The target was a DUF3303 domain-containing protein.

Target sequence: MLFIVSWTVMPDKRDIAIGRFLKTGALPPAGVTMKGRWHAVGRVGGFGLAEADDPALLQTWLLEWNDIMHMEVYPALTDEQAAPLLAALAAKR

Starting binder: MSFEEELRRVMDQQGSQARRLWREALKAIKSKEAAREKIDEFSEGVEERFEKVYRTIAAKHGAEDSPEARALYERLKSRALRSFRSLLQ

Predicted starting complex, target first:
Amino acid sequence: MLFIVSWTVMPDKRDIAIGRFLKTGALPPAGVTMKGRWHAVGRVGGFGLAEADDPALLQTWLLEWNDIMHMEVYPALTDEQAAPLLAALAAKR
Amino acid sequence: MSFEEELRRVMDQQGSQARRLWREALKAIKSKEAAREKIDEFSEGVEERFEKVYRTIAAKHGAEDSPEARALYERLKSRALRSFRSLLQ
């Protein structure tokens, strides 16, 4: 299952977040694959693409960070996963 | 997936991600002395993550008390940590 993660470091936590990131690499736990990470221009934050079969594993990772960040998580589908759903809807007309 | 297959897969993925991050961070560190200081900090943080990964996978496979599992983990960890240090050369 894919998840898009948006994260923004709280203003007074910037140095802490940078230090933790550079020390740990923000590596995921077992059962979570980070497929990509992008740092947004204009804020201390960004977006990630994660894969996990159990969202509790993802939550375990995010709990290591949400003391210093505001985070949003979006369950996501690929075109391959979404296309049959869209085709079925179109066929109802 | 066996314990050995899963441990190798996860540690290789994490080791590669960590090495890529360190390679890019190193470009911004001008002093070899400063880079050496940071590698110890980075290695400690990655090692803490590796230990958690090992414990999770070992528990999943009932291998917590296996000397063979621990020995495999120690070999994989040592390889990854050496790989980080090789970026200083």

All structures and binding effects here were computed, not measured, and may be mistaken.

## Variant 1: Q14N

We began in the binder's first helix with Q14N, which ranked better than the starting design. Asparagine kept the amide on a shorter side chain and, like glutamine, lay against target L27 and hydrogen-bonded to the backbone of target P28.

The differences lay nearby. Binder Q17 traded its hydrogen bond to the target M34 backbone for packing against target L27 and M34, and binder R49 reached target P29. Perhaps the shorter amide let its neighbors settle closer. This became the running best.

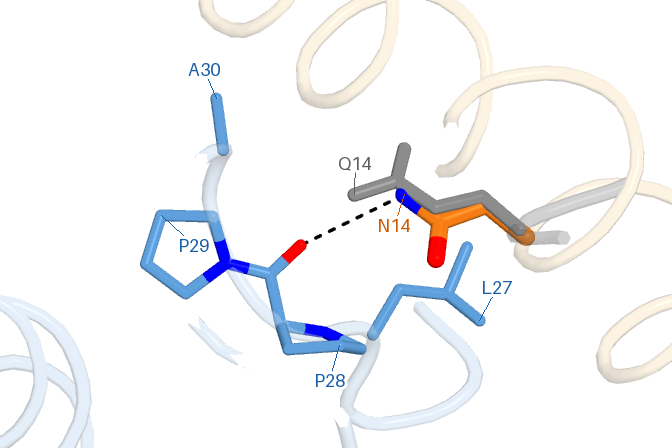
Q14N beside target L27, P28, P29 and A30, with the old side chain gray, the new one orange and the target residues blue. Each close-up shows one of several predicted models, with close polar atoms joined by dashes; the text goes by what most predictions agree on, which may be fewer bonds.

## Variant 2: F84L

With F84L, in the third helix, predicted affinity increased. Neither phenylalanine nor leucine made lasting contact with the target, although binder F42 gained packing against target T24 and G25. The smaller side chain may have acted indirectly, by adjusting how the helices sat together. The edit was kept.

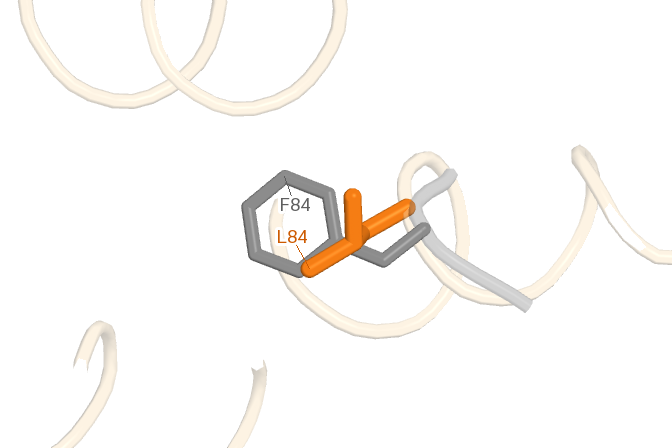
F84L, with no target residue near enough to be drawn.

## Variant 3: F42Y

F42Y, in the second helix, underperformed the running best in silico. Phenylalanine had covered target K23, T24 and G25, whereas tyrosine lay against target L22 and K23. Binder L21 picked up target G25, but binder W22 lost its packing against target L22. The added hydroxyl plausibly shifted the ring at the tryptophan's expense, and phenylalanine stayed.

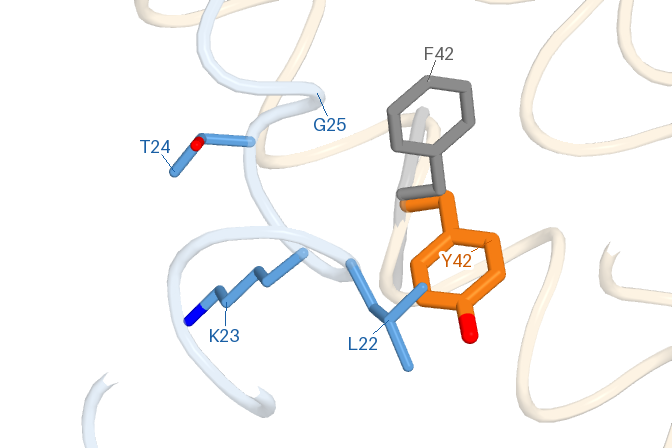
F42Y beside target L22, K23, T24 and G25.

## Variant 4: L21S/W22Y

The first-helix pair L21S/W22Y ranked far worse and was dropped. Binder L21 had rested against target F21, while binder W22 packed against target L22 and hydrogen-bonded to its backbone. The variant could not be placed reliably on the target, so we had no new contacts to read. Both edits removed nonpolar surface, and either could have been responsible.

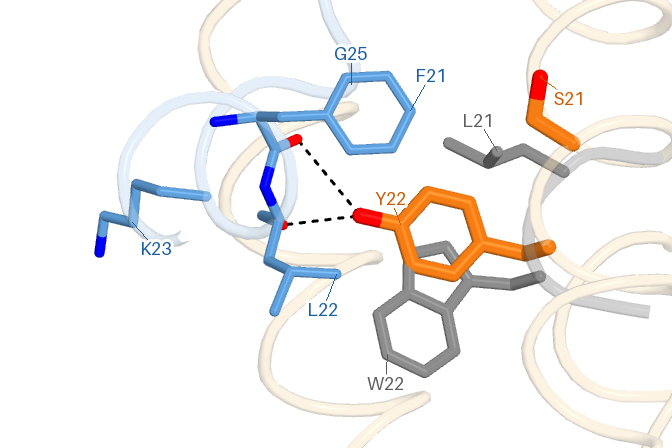
L21S/W22Y near target F21, L22, K23 and G25.

## Variant 5: R49S/K52Q

Predicted affinity decreased sharply with R49S/K52Q, in the second helix. Consider what binder R49 had been doing: it lay along target L27, P28 and P29, hydrogen-bonded to the L27 backbone and formed a salt bridge with target E64. Serine kept only the L27 packing. Binder position 52 just grazed E64, before and after.

New packing of binder N14 against target P28, and of binder F42 against target L22, did not compensate. Losing arginine was the likelier cause, though the pair could not establish that. Neither edit was kept.

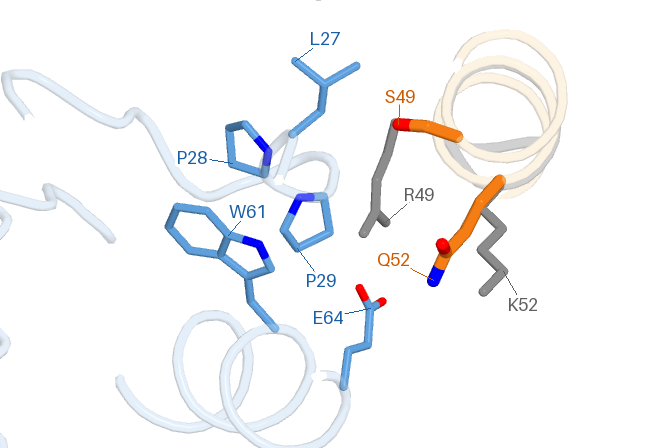
R49S/K52Q with target L27, P28, P29, W61 and E64.

## Variant 6: R49L/V53M

R49L/V53M, on the same helix, was computed to be strongly unfavorable and was discarded. No trustworthy binding arrangement emerged. Leucine could supply neither arginine's charge nor its side-chain hydrogen bond, and methionine added length where binder V53 had only skimmed target P28, P29 and A30. Lost polar contacts, crowding or both may have contributed.

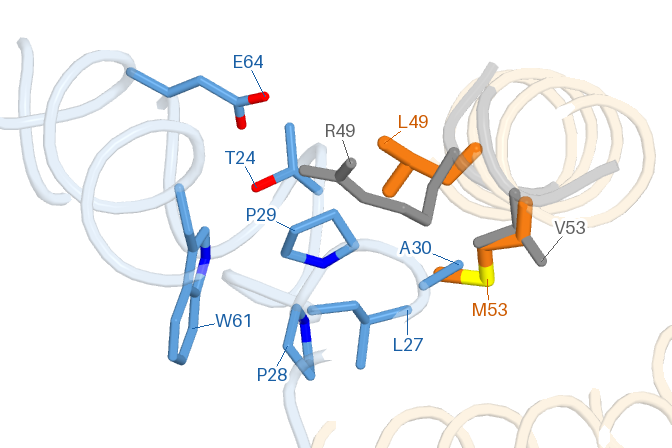
R49L/V53M near target L27 through A30, W61 and E64.

## Variant 7: K38H/F42L

Another second-helix pair, K38H/F42L, outperformed the running best in silico. Binder position 38 had no persistent target contact with either side chain. At binder position 42, the ring's packing against target K23, T24 and G25 gave way to light contact with those residues and target L22. The contacts did not explain the gain, and neither edit could be credited alone. Both were carried forward.

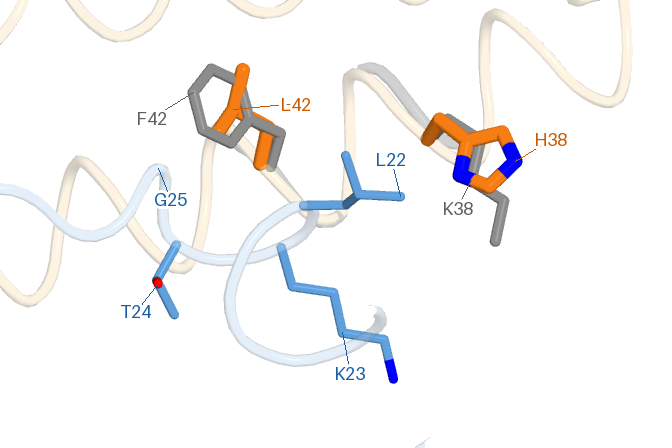
K38H/F42L with target L22, K23, T24 and G25.

## Variant 8: V53L

V53L, which added a single carbon in the second helix, ranked far worse. Leucine pressed against target P29 and A30, which valine had merely brushed. Meanwhile, binder N14 lost its hydrogen bond to the target P28 backbone, and binder I57 lost its packing against target A30. The extra bulk seemed to wedge this target loop away from its other partners, so valine remained.

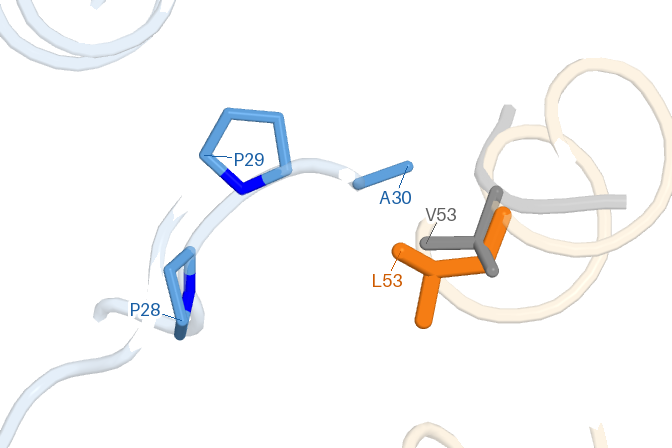
V53L beside target P28, P29 and A30.

## Variant 9: M1Q/Q17M/K32R

The triple edit M1Q/Q17M/K32R was computed to be favorable. Binder position 1, at the chain's start, and position 32, in the second helix, had no stable target contact before or after. In the first helix, Q17 had been packing against target L27 alone, and methionine extended that to target P28 and M34.

A flexible, nonpolar side chain suited this hydrophobic patch, making Q17M a plausible contributor, although it was never tested alone. All three edits entered the running best.

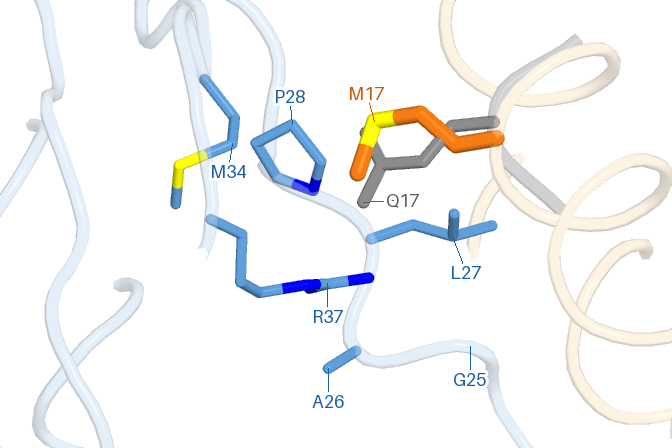
Q17M among target G25 through P28, M34 and R37.

## Variant 10: I57F

I57F, in the second helix, brought a large decrease in predicted affinity and was set aside. Both side chains packed against target A30, so the contacts offered no clear explanation. Possibly the broad, rigid ring fitted this spot less well than isoleucine.

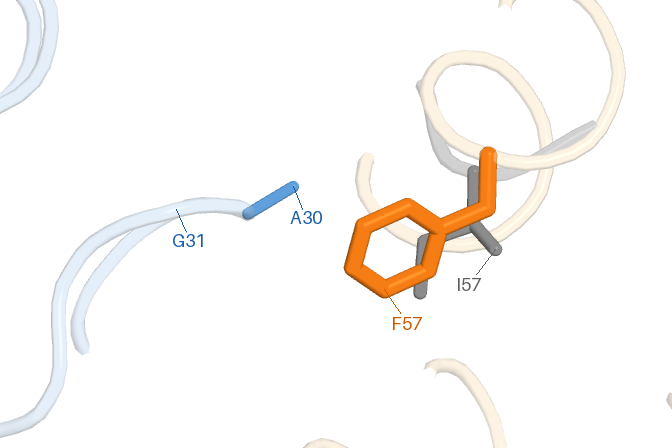
I57F next to target A30 and G31.

## Variant 11: R49A

On its own, R49A underperformed by a wide margin in silico. Alanine retained only a faint contact with target L27. Gone were the backbone hydrogen bond, the packing along target P28 and P29, and the salt bridge to target E64. This variant isolated the importance of the arginine, though not which of its interactions mattered most. Binder R49 stayed.

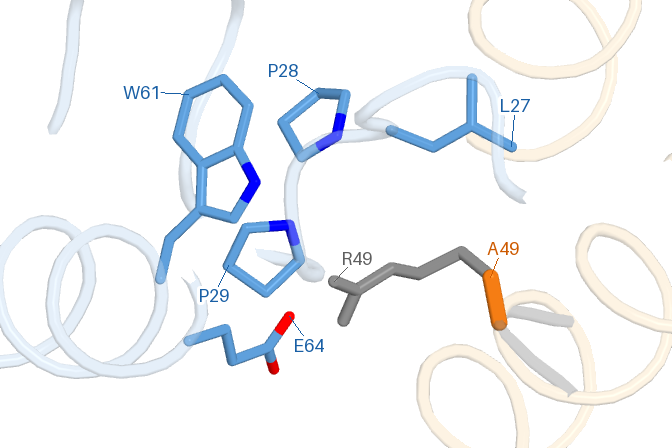
R49A with target L27, P28, P29, W61 and E64.

## Variant 12: N14Y

Back in the first helix, N14Y ranked far worse than the running best. Tyrosine kept asparagine's contacts, added packing against target P28 and P29, and made new hydrogen bonds to the backbones of target P29 and V32. But binder R49 lost its packing against target P29, as did binder I57 against target A30. The ring probably gained its contacts by disturbing the wider fit, and the edit was dropped.

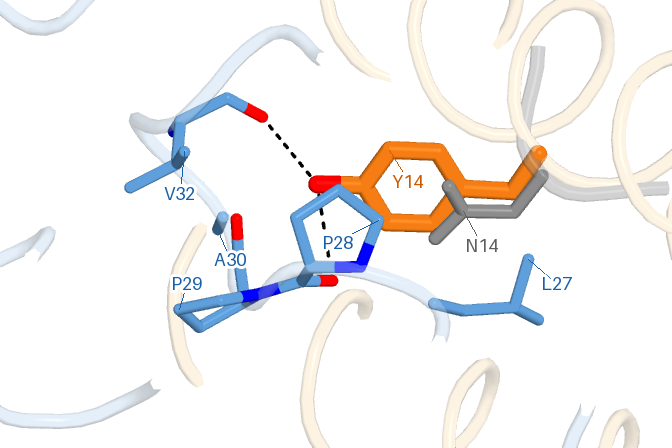
N14Y beside target L27 through A30 and V32.

## Variant 13: E41S/R49T/K52R

E41S/R49T/K52R, all in the second helix, was computed to be highly unfavorable. Serine scarcely reached target K23, against which binder E41 had packed, and threonine preserved only R49's packing against target L27. The new arginine at binder position 52 merely grazed target E64, as lysine had. An arginine one turn along apparently could not stand in for R49, although E41S may also have cost something. None of the edits was retained.

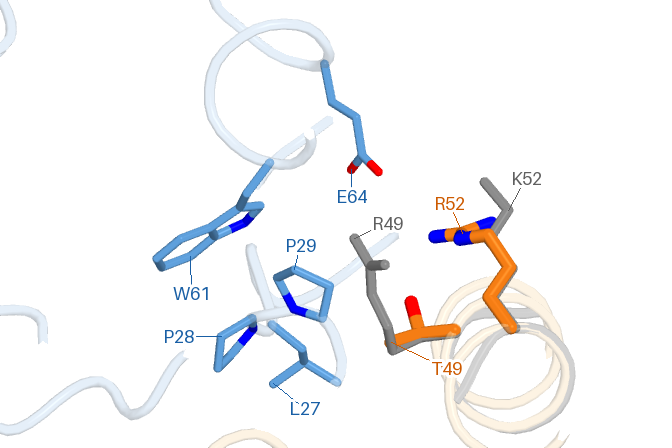
R49T/K52R near target L27, P28, P29, W61 and E64.

## Variant 14: L21A/E41D

Shortening two side chains with L21A/E41D decreased predicted affinity steeply. In the first helix, alanine lost leucine's contact with target F21, while in the second, aspartate still packed against target K23. That pointed to the missing hydrophobic contact without clearing E41D. The running best was unchanged.

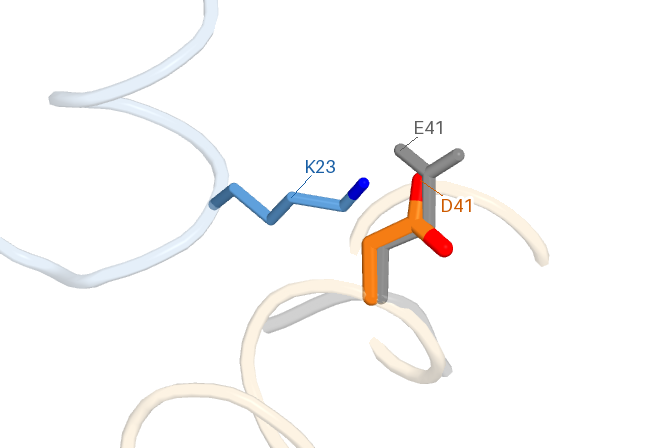
E41D beside target K23.

## Variant 15: R9Q/V46F/R49L

R9Q/V46F/R49L heavily underperformed in silico and was discarded. Binder R9, in the first helix, had only brushed target T33, whereas binder V46 and R49 both sat against target L27. The variant had no dependable modelled position on the target. Removing R49 could have been enough, but a bulky ring at binder position 46 might also have crowded L27.

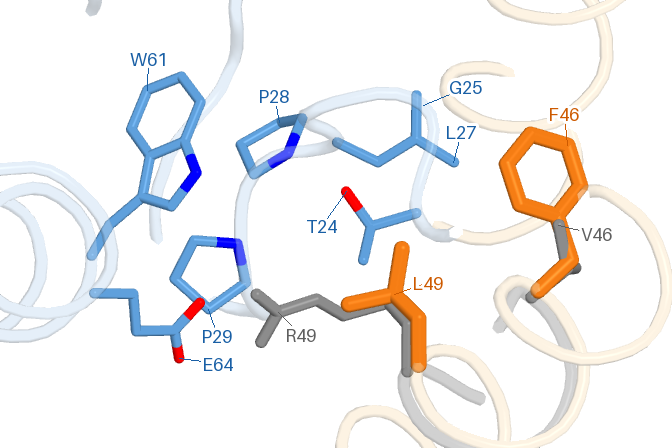
V46F/R49L with target T24, G25, L27 through P29, W61 and E64.

## Variant 16: L42M

L42M, in the second helix, ranked worse, and leucine stayed. Both side chains made glancing contact with target L22 through G25, and binder L21 even gained packing against target G25. The contacts left this result unexplained, though methionine's greater flexibility may have carried a cost.

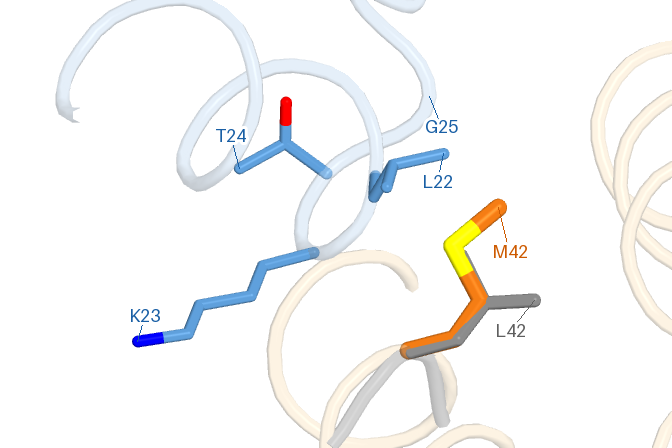
L42M beside target L22, K23, T24 and G25.

## What the predictions favored

The overall best was variant 9, which carried M1Q/Q14N/Q17M/K32R/K38H/F42L/F84L. It ranked far better than the start, and its interface was predicted with confidence.

Final binder: QSFEEELRRVMDQNGSMARRLWREALKAIKSREAAREHIDELSEGVEERFEKVYRTIAAKHGAEDSPEARALYERLKSRALRSLRSLLQ

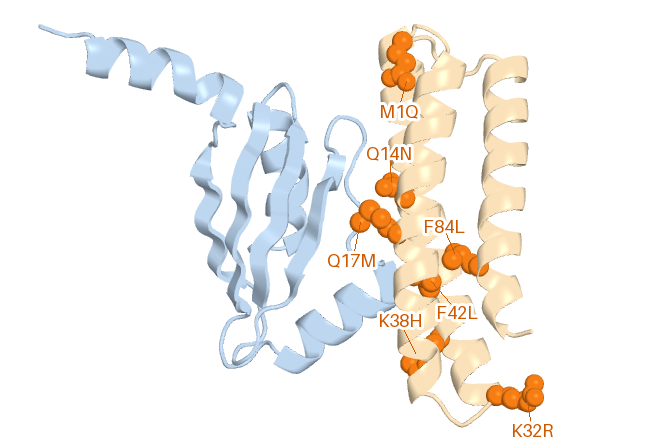
The final complex, with the target pale blue, the binder pale orange and side chains that differ from the start as orange spheres.

So what did this target want? The predictions favored a binder whose first two helices gripped the target loop from L27 to A30. Binder R49 combined packing, a backbone hydrogen bond and a salt bridge to target E64, and every variant lacking it ranked far worse. Around target L27, the favored binder offered a short amide at 14, methionine at 17, and small nonpolar side chains at 18 and 46. Binder T56 and I57 met target A30.

Along the neighboring target helix, the binder's large hydrophobic L21 and W22 met target F21 and L22, and binder E41 lay against target K23, although these positions were only edited in combinations. At binder position 42, leucine was preferred to methionine, and phenylalanine to tyrosine.

The predictions argued against replacing binder R49, against trimming L21 (less certainly), and against extra bulk at binder positions 14, 53 and 57, even when the larger side chain made more contacts of its own.